A serine at the start of a helix, flanked by an aspartate and a methionine, marked this site on a carrier domain-containing protein from Pseudomonadota. Beyond it lay a hydrophobic stretch bordered by acidic side chains.

The target: MNENTVGTHTIDEIILIISEVLQLSDRVRQRMTAETQLLGAVPEFDSMAVVSVITALEEHYGFVIDDDEVEASTFETVGSLVDFVNGKLL

The starting minibinder: SRVVVGVAAVPLDADEIVVDVPGARPGDEVVVTIAYLDADNGLVLVRGRERLDGVTLSDILARERERFLERVPPDADPADQIGVRVRIRPADDQ

Predicted complex (target, then binder):
């Protein structure tokens, strides 16, 4: 029972972080899913967005992200970013 | 209150990177992040951490810029924008 609620909050948290960093409307945010494409699909997701997302994740979760831990595929979808964060939290 | 974050978006061909973080003090740890998404959606990223102990923020930014430029593809568009972030971790938090 307690196990069922842990994983669902991570995607919601990351959607909120992405929405704040990219200044997305509530309508756009509410339609986001794990399959939502980011890199190459959202024009707001540029070089500054990468820096801002990395920083926001570190501040929110309290971990450090090194140069060799992320690549373009990390930011491909909301889901790929969630997978990365889950991996850091282990 | 101390300003502990500075950000800039600059062209790839800028002669230097200048980020203003007026709250920085000797002994603080500086974390520099430089990121570039190229035309083929490749990511070039450097992150540097260094204490302001005998070095300046300007020195650290110059070193990280050099590390970054060594990794940029030679066919990159010099007008493309890169993202730069400087974060200060105060010494009294460490």
């Amino acid at each position: 029972m307690n196990e069922n609620t842990v994983g669902t909050h991570t995607i919601d948290e990351i959607i909120l972080i992405i929405s704040e960093v990219l200044q997305l409307s509530d309508r756009v945010r509410q339609r986001m899913t794990a399959e939502t494409q980011l890199l190459g699909a959202v024009p707001e997701f540029d070089s500054m967005a990468v820096v801002s997302v990395i920083t926001a994740l570190e501040e929110h979760y309290g971990f450090v992200i090194d140069d060799d831990e992320v690549e373009a595929s990390t930011f491909e979808t909301v889901g790929s970013l969630v997978d990365f964060v889950n991996g850091k939290l282990l | 209150s101390r300003v502990v974050v500075g950000v800039a978006a600059v062209p790839l061909d800028a002669d230097e990177i200048v980020v203003d973080v007026p709250g920085a003090r000797p002994g603080d740890e500086v974390v520099v992040t430089i990121a570039y998404l190229d035309a083929d959606n490749g990511l070039v990223l450097v992150r540097g951490r260094e204490r302001l102990d005998g070095v300046t923020l300007s020195d650290i930014l110059a070193r990280e810029r050099e590390r970054f430029l060594e990794r940029v593809p030679p066919d990159a568009d010099p007008a493309d924008q890169i993202g730069v972030r400087v974060r200060i971790r105060p010494a009294d938090d460490q």

That serine was the target's Ser47, and the 94-residue binder faced the site mainly with its strands. Every structure and binding effect here was computed, and however plausible, none was measured.

The first candidate carried V7E and N41L. The binder's Val7 had rested on target Met48, and Asn41 on target Leu39. Predicted affinity was higher, making this the baseline. Glu7 still touched Met48, while Leu41 found no steady partner. Nearby, binder Leu37 reached target Phe45, so the benefit may have been indirect.

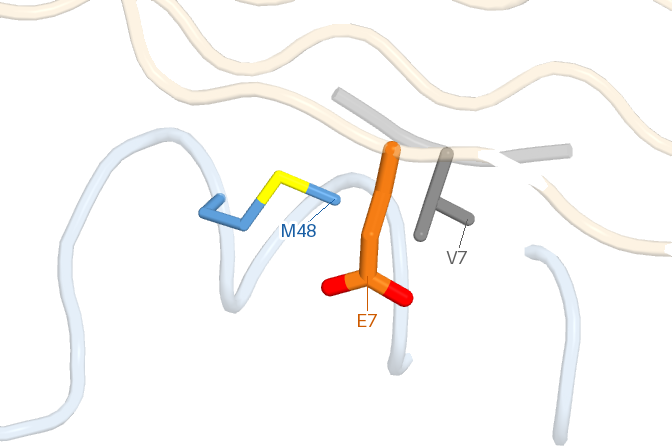
V7E beside target Met48, with the old side chain gray, the new one orange and target residues blue. These views use one predicted model apiece and draw its polar contacts as dashes; a bond that most other predictions lack is treated as absent in the text.

Next came A35W, L43Y, L45N and R85L. On the target, Ala35 had touched Val50; Leu43 had nestled among Val50, Glu71, Ala72 and Phe75; Leu45 had met Ile54 and Asp67; and Arg85 had lain across Val51 and Thr55. Predicted affinity was far lower, and no reliable binding arrangement emerged. Two new aromatic rings may have crowded the interface.

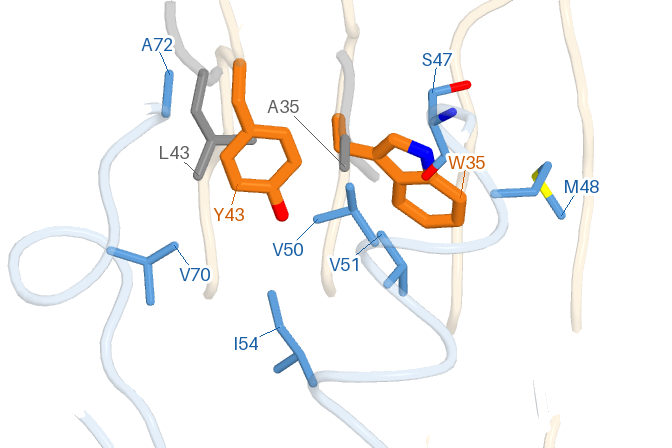
L43Y and A35W near target Val50, Val51 and Ala72.

L45T and V46L altered the third strand, where Leu45 had leaned on target Ile54 and Asp67, and Val46 had grazed Asp67. This pair had lower predicted affinity. Thr45 only brushed the target, Leu46 added nothing, and binder Arg67 lost its salt bridge to Asp67. Threonine was probably too short to replace leucine's packing.

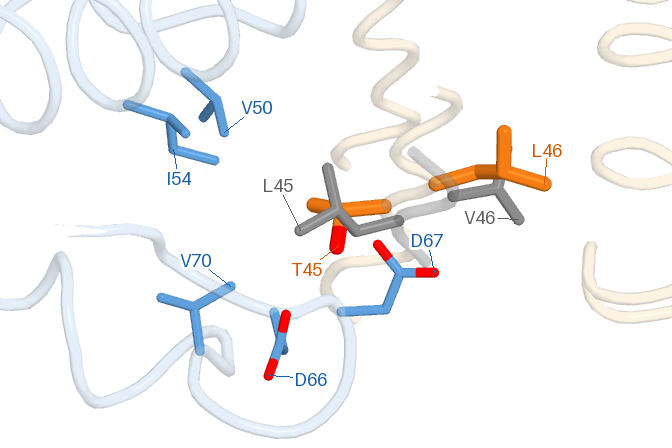
L45T and V46L with target Ile54, Asp67 and Val70.

Another candidate combined Y36F, L43F, V46L and V84M. Leu43 had occupied the patch around target Phe75, while the other three had skimmed target Ser47, Asp67, Met48 or Val51. Predicted affinity came out much lower. Phe43 kept all of leucine's partners, but the binder's Arg67 salt bridge and Leu37's contact with Phe45 disappeared. The contacts did not fully explain so large a drop.

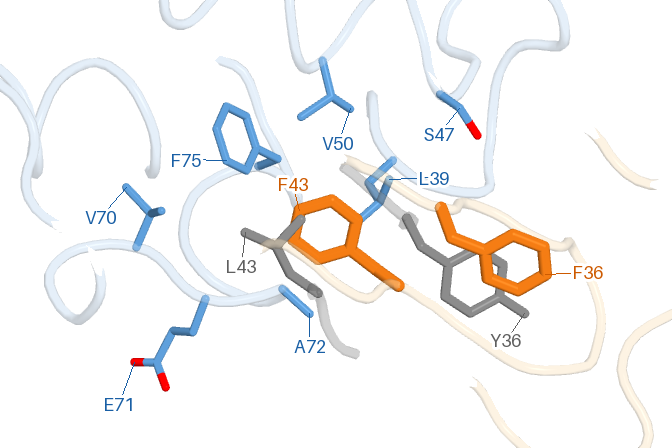
L43F and Y36F with target Ser47, Val50, Ala72 and Phe75.

A35Y, R49N, V84I and R87G followed. Ala35 had sat against target Val50, Val84 had grazed Met48 and Val51, and Arg49 and Arg87 had paired with target Glu58 and Glu59. The result was far lower predicted affinity. Tyr35 pressed against Ser47, Met48 and Val51, but the other new residues held nothing. Added bulk and two missing salt bridges could both have contributed.

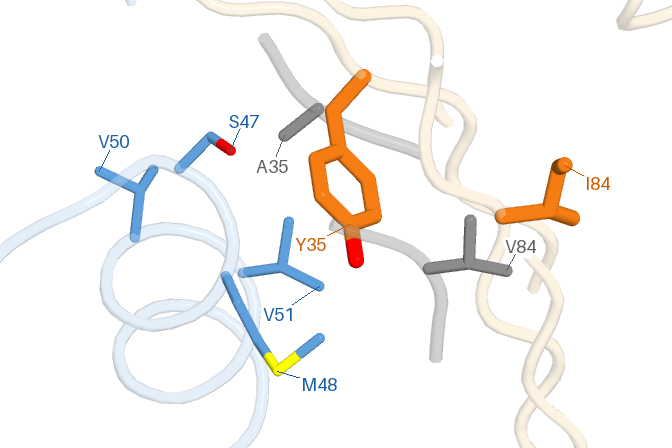
A35Y and V84I with target Ser47, Met48, Val50 and Val51.

Then came A9R, D13N, D53V and Q81E. Of the old residues, only Gln81 had a steady contact in the baseline, a backbone hydrogen bond to target Ser47. With predicted affinity higher, all four were carried forward. Arg9 formed a salt bridge with target Asp46 and lay against Met48. That plausibly outweighed placing Glu81, which kept the backbone bond, near Asp46's like charge.

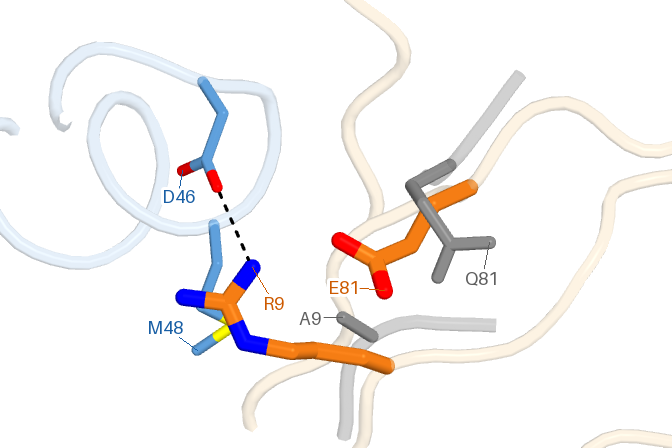
Q81E and A9R beside target Asp46 and Met48.

R47Y and R49K replaced two arginines paired with target Glu58. Binder Arg47 had also covered Ile54 and Asp67, and formed hydrogen bonds with Ile65's backbone and, through its own backbone, Asp67. Predicted affinity was far lower. Tyr47 packed widely and hydrogen-bonded to Glu58, while Lys49 just grazed Val64. Both salt bridges were gone, suggesting that broad contact could not replace charge pairing.

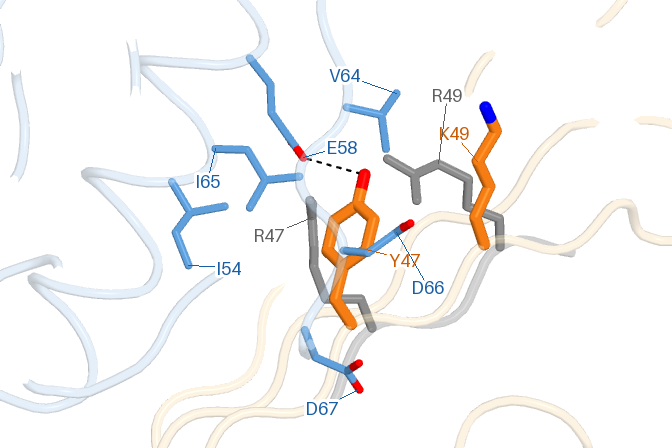
R47Y and R49K with target Ile54, Glu58, Ile65 and Asp67.

In the candidate with V4T, V31T, T33S and E66D, only Thr33 had touched the target, at Val51. Predicted affinity was higher, and this became the baseline. Ser33 kept that contact. Binder Ala35 and Gly83 engaged target Ser47, and Arg85 reached Ser52, while Leu37 and Leu45 lost some contacts. The sheet may have settled differently, though no single mutation could be credited.

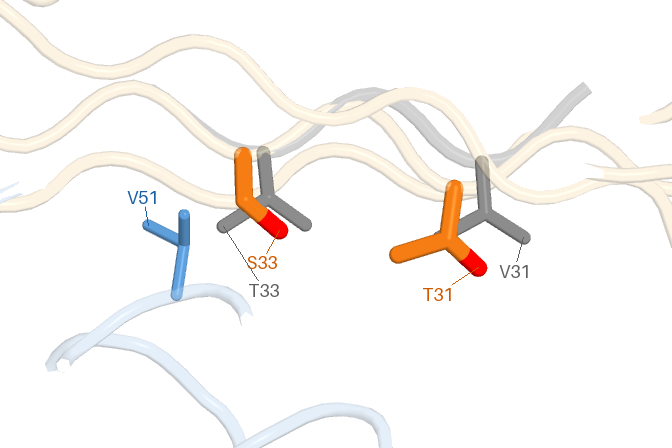
T33S and V31T with target Val51.

L43V, R47H, R49M and G83V came next. Leu43 had filled its patch, Arg47 had paired with target Glu58, Arg49 now rested on Val64, and Gly83's backbone had bonded to Ser47. Here predicted affinity was lower. Val43 reached only Val50, His47 traded the salt bridge for a hydrogen bond, Met49 lost touch, and Val83 packed on Ser47 and Met48 without the backbone bond. Shorter side chains at 43 and 47 were likely contributors.

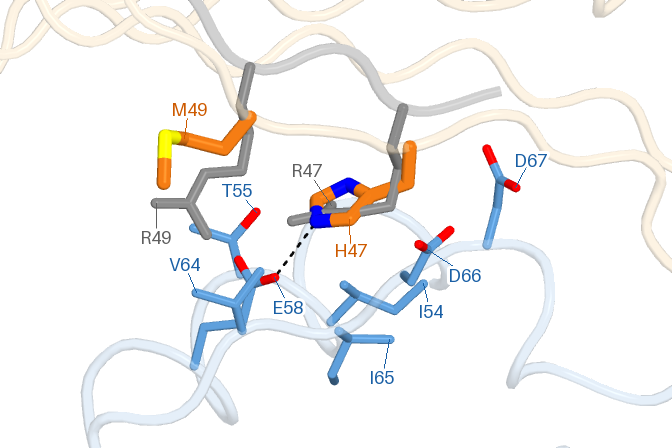
R47H and R49M with target Ile54, Glu58, Val64 and Asp67.

A further candidate brought R9K, L43R, R71Y and V84D. Arg9 and Arg71 had paired with target Asp46 and Asp67, Leu43 had met Phe75 and its neighbours, and Val84 had grazed Met48. Far lower predicted affinity followed, with no trustworthy placement of the binder. Putting a charge into a largely hydrophobic patch was one possible cause.

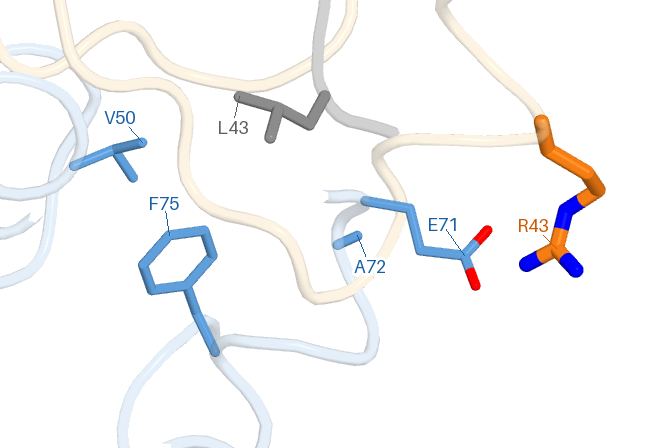
L43R, laid onto the earlier design's pose, with target Val50, Glu71, Ala72 and Phe75.

E7F, R9K, L43A and V46N were tried together. Glu7 and Arg9 had shared target Met48, Arg9 had also paired with Asp46, Leu43 had held its patch, and Val46 had brushed Asp67. Predicted affinity was much lower. Phe7 kept Met48, Lys9 kept only the salt bridge, and Asn46 still brushed Asp67. Ala43 reached just Ala72, presumably leaving the patch underfilled.

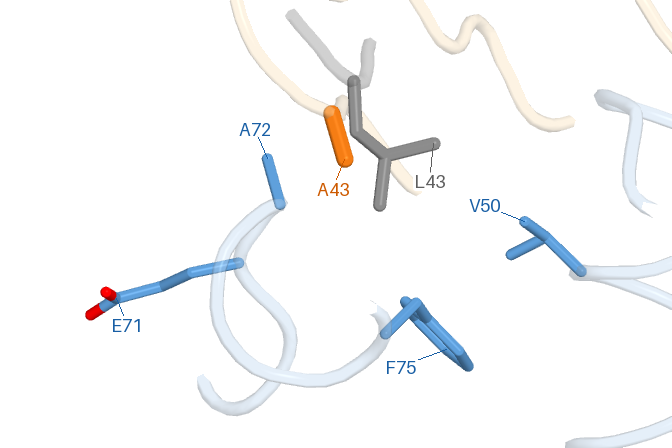
L43A with target Val50, Glu71, Ala72 and Phe75.

L43R and R49Y changed the residues lying against target Phe75 and Val64, respectively. For this pair, predicted affinity was far lower. Arg43 merely skimmed Ala72, forming no salt bridge with target Glu71, and Tyr49 found no partner. The patch seemed to suit a compact hydrocarbon better than a long, charged chain.

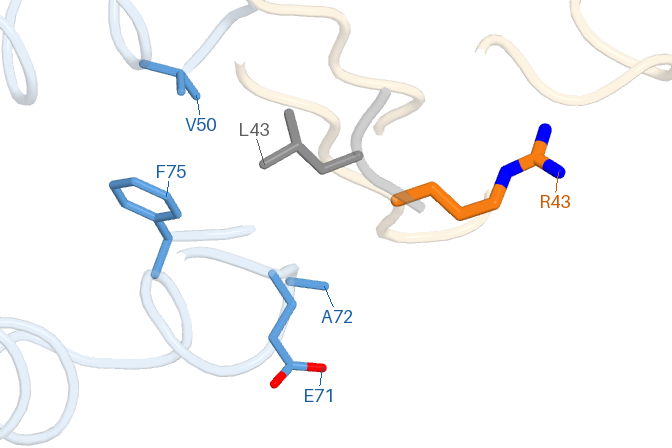
L43R with target Val50, Glu71, Ala72 and Phe75.

E7S and L41G shortened Glu7, which had touched target Met48, and Leu41, which now rested on target Gly40. Predicted affinity was essentially unchanged, and the baseline stayed. Ser7 still met Met48, and Gly41 grazed Ala72. Neither longer side chain appeared essential.

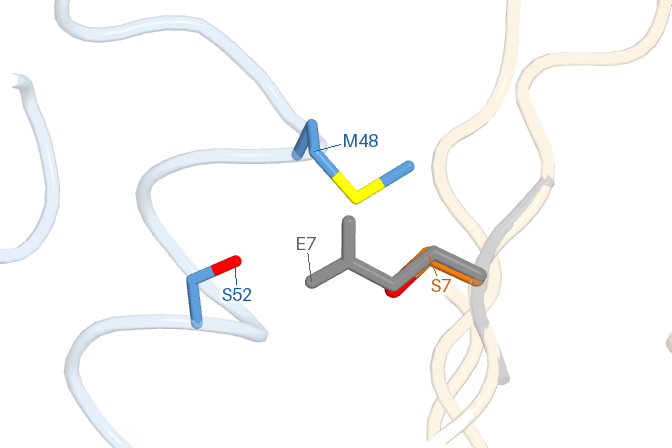
E7S beside target Met48 and Ser52.

E7W, R47K, R49V and I82Y followed. On the target, Glu7 had touched Met48, Arg47 had linked Ile54, Glu58, Ile65 and Asp67, Arg49 had met Val64, and Ile82 had grazed Ser47. This gave much lower predicted affinity. Trp7 spread onto Val51 and Ser52, Tyr82 changed little, and Val49 lost contact. Lys47 kept the salt bridge but missed Ile54 and Ile65, hinting that charge alone was insufficient.

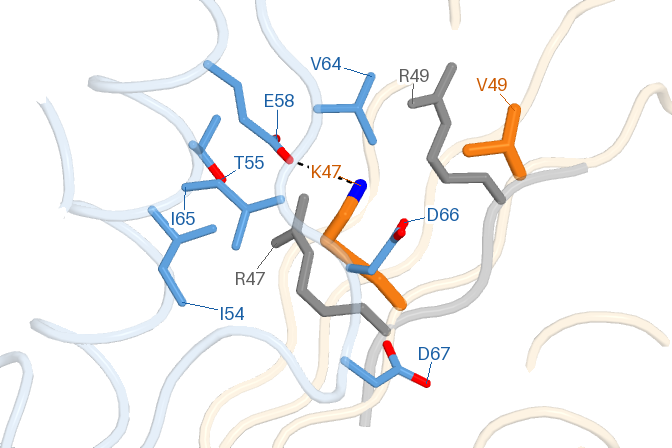
R47K and R49V with target Ile54, Glu58, Val64 and Ile65.

Y36L, V46R, I82Q and R85H made another candidate. The first three positions had only brushed target Ser47 or Asp67, whereas Arg85 had spanned Val51, Ser52 and Thr55, hydrogen-bonding to the last. Predicted affinity was far lower. His85 instead met target Asp46, Ser47 and Met48, and the binder's Arg67 salt bridge vanished, suggesting a shifted, poorer fit.

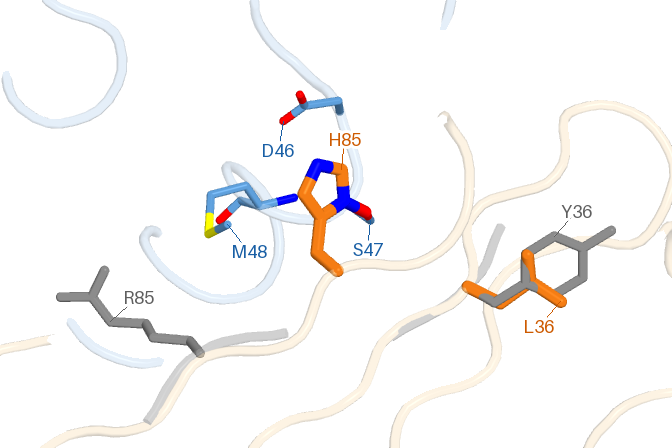
R85H and Y36L, with the old binder laid onto the new pose, beside target Asp46, Ser47 and Met48.

Then came E7I, A35N, R67N and E81P. Glu7 had touched target Met48, Ala35 had met Ser47, Arg67 had paired with Asp67, and Glu81 had sat near Asp46. The predicted affinity was much lower, and no dependable complex was found. A crowded position 35, a missing positive charge or proline in a strand could each have been responsible.

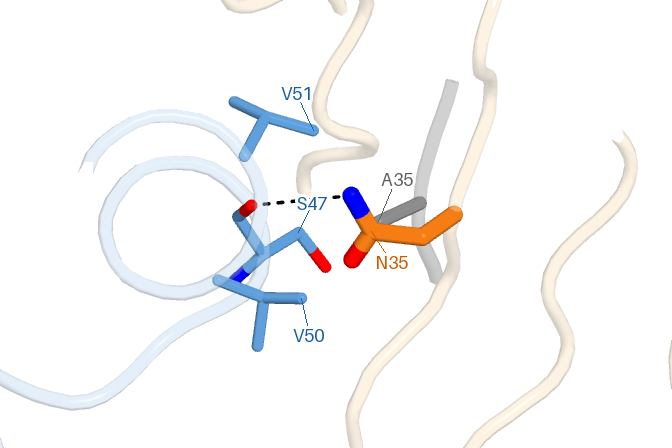
A35N with target Ser47, Val50 and Val51.

The best design overall carried V7E and N41L; A9R, D13N, D53V and Q81E; and V4T, V31T, T33S and E66D. Its predicted affinity was far higher than the start's, with a confidently modelled interface.

The final sequence: SRVTVGEARVPLNADEIVVDVPGARPGDEVTVSIAYLDADLGLVLVRGRERLVGVTLSDILARERDRFLERVPPDADPADEIGVRVRIRPADDQ

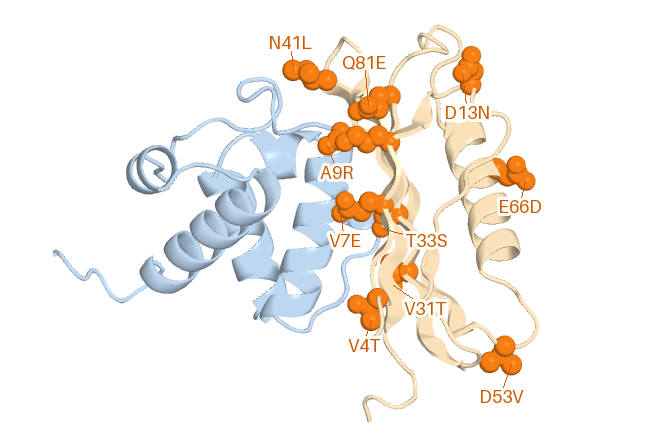
The final complex, with the target pale blue, the binder pale orange and side chains that differ from the start as orange spheres.

Because mutations always came in groups, the lessons remained inferences. The predictions favored leucine at binder position 43, against target Val50, Ala72 and Phe75, and leucine at 45. They favored arginine at 47, which combined packing, charge and hydrogen bonding, and at 85, along the target helix. Further arginines at binder positions 9, 67, 71 and 87 matched target Asp46, Asp67 and Glu59. Small residues suited 33, 35 and 83, near target Ser47 and Val51, while 7 and 41 allowed some freedom. The changes to avoid were enlarging Ala35, making Leu43 smaller, aromatic or charged, and giving up the arginines facing the target's acidic rim.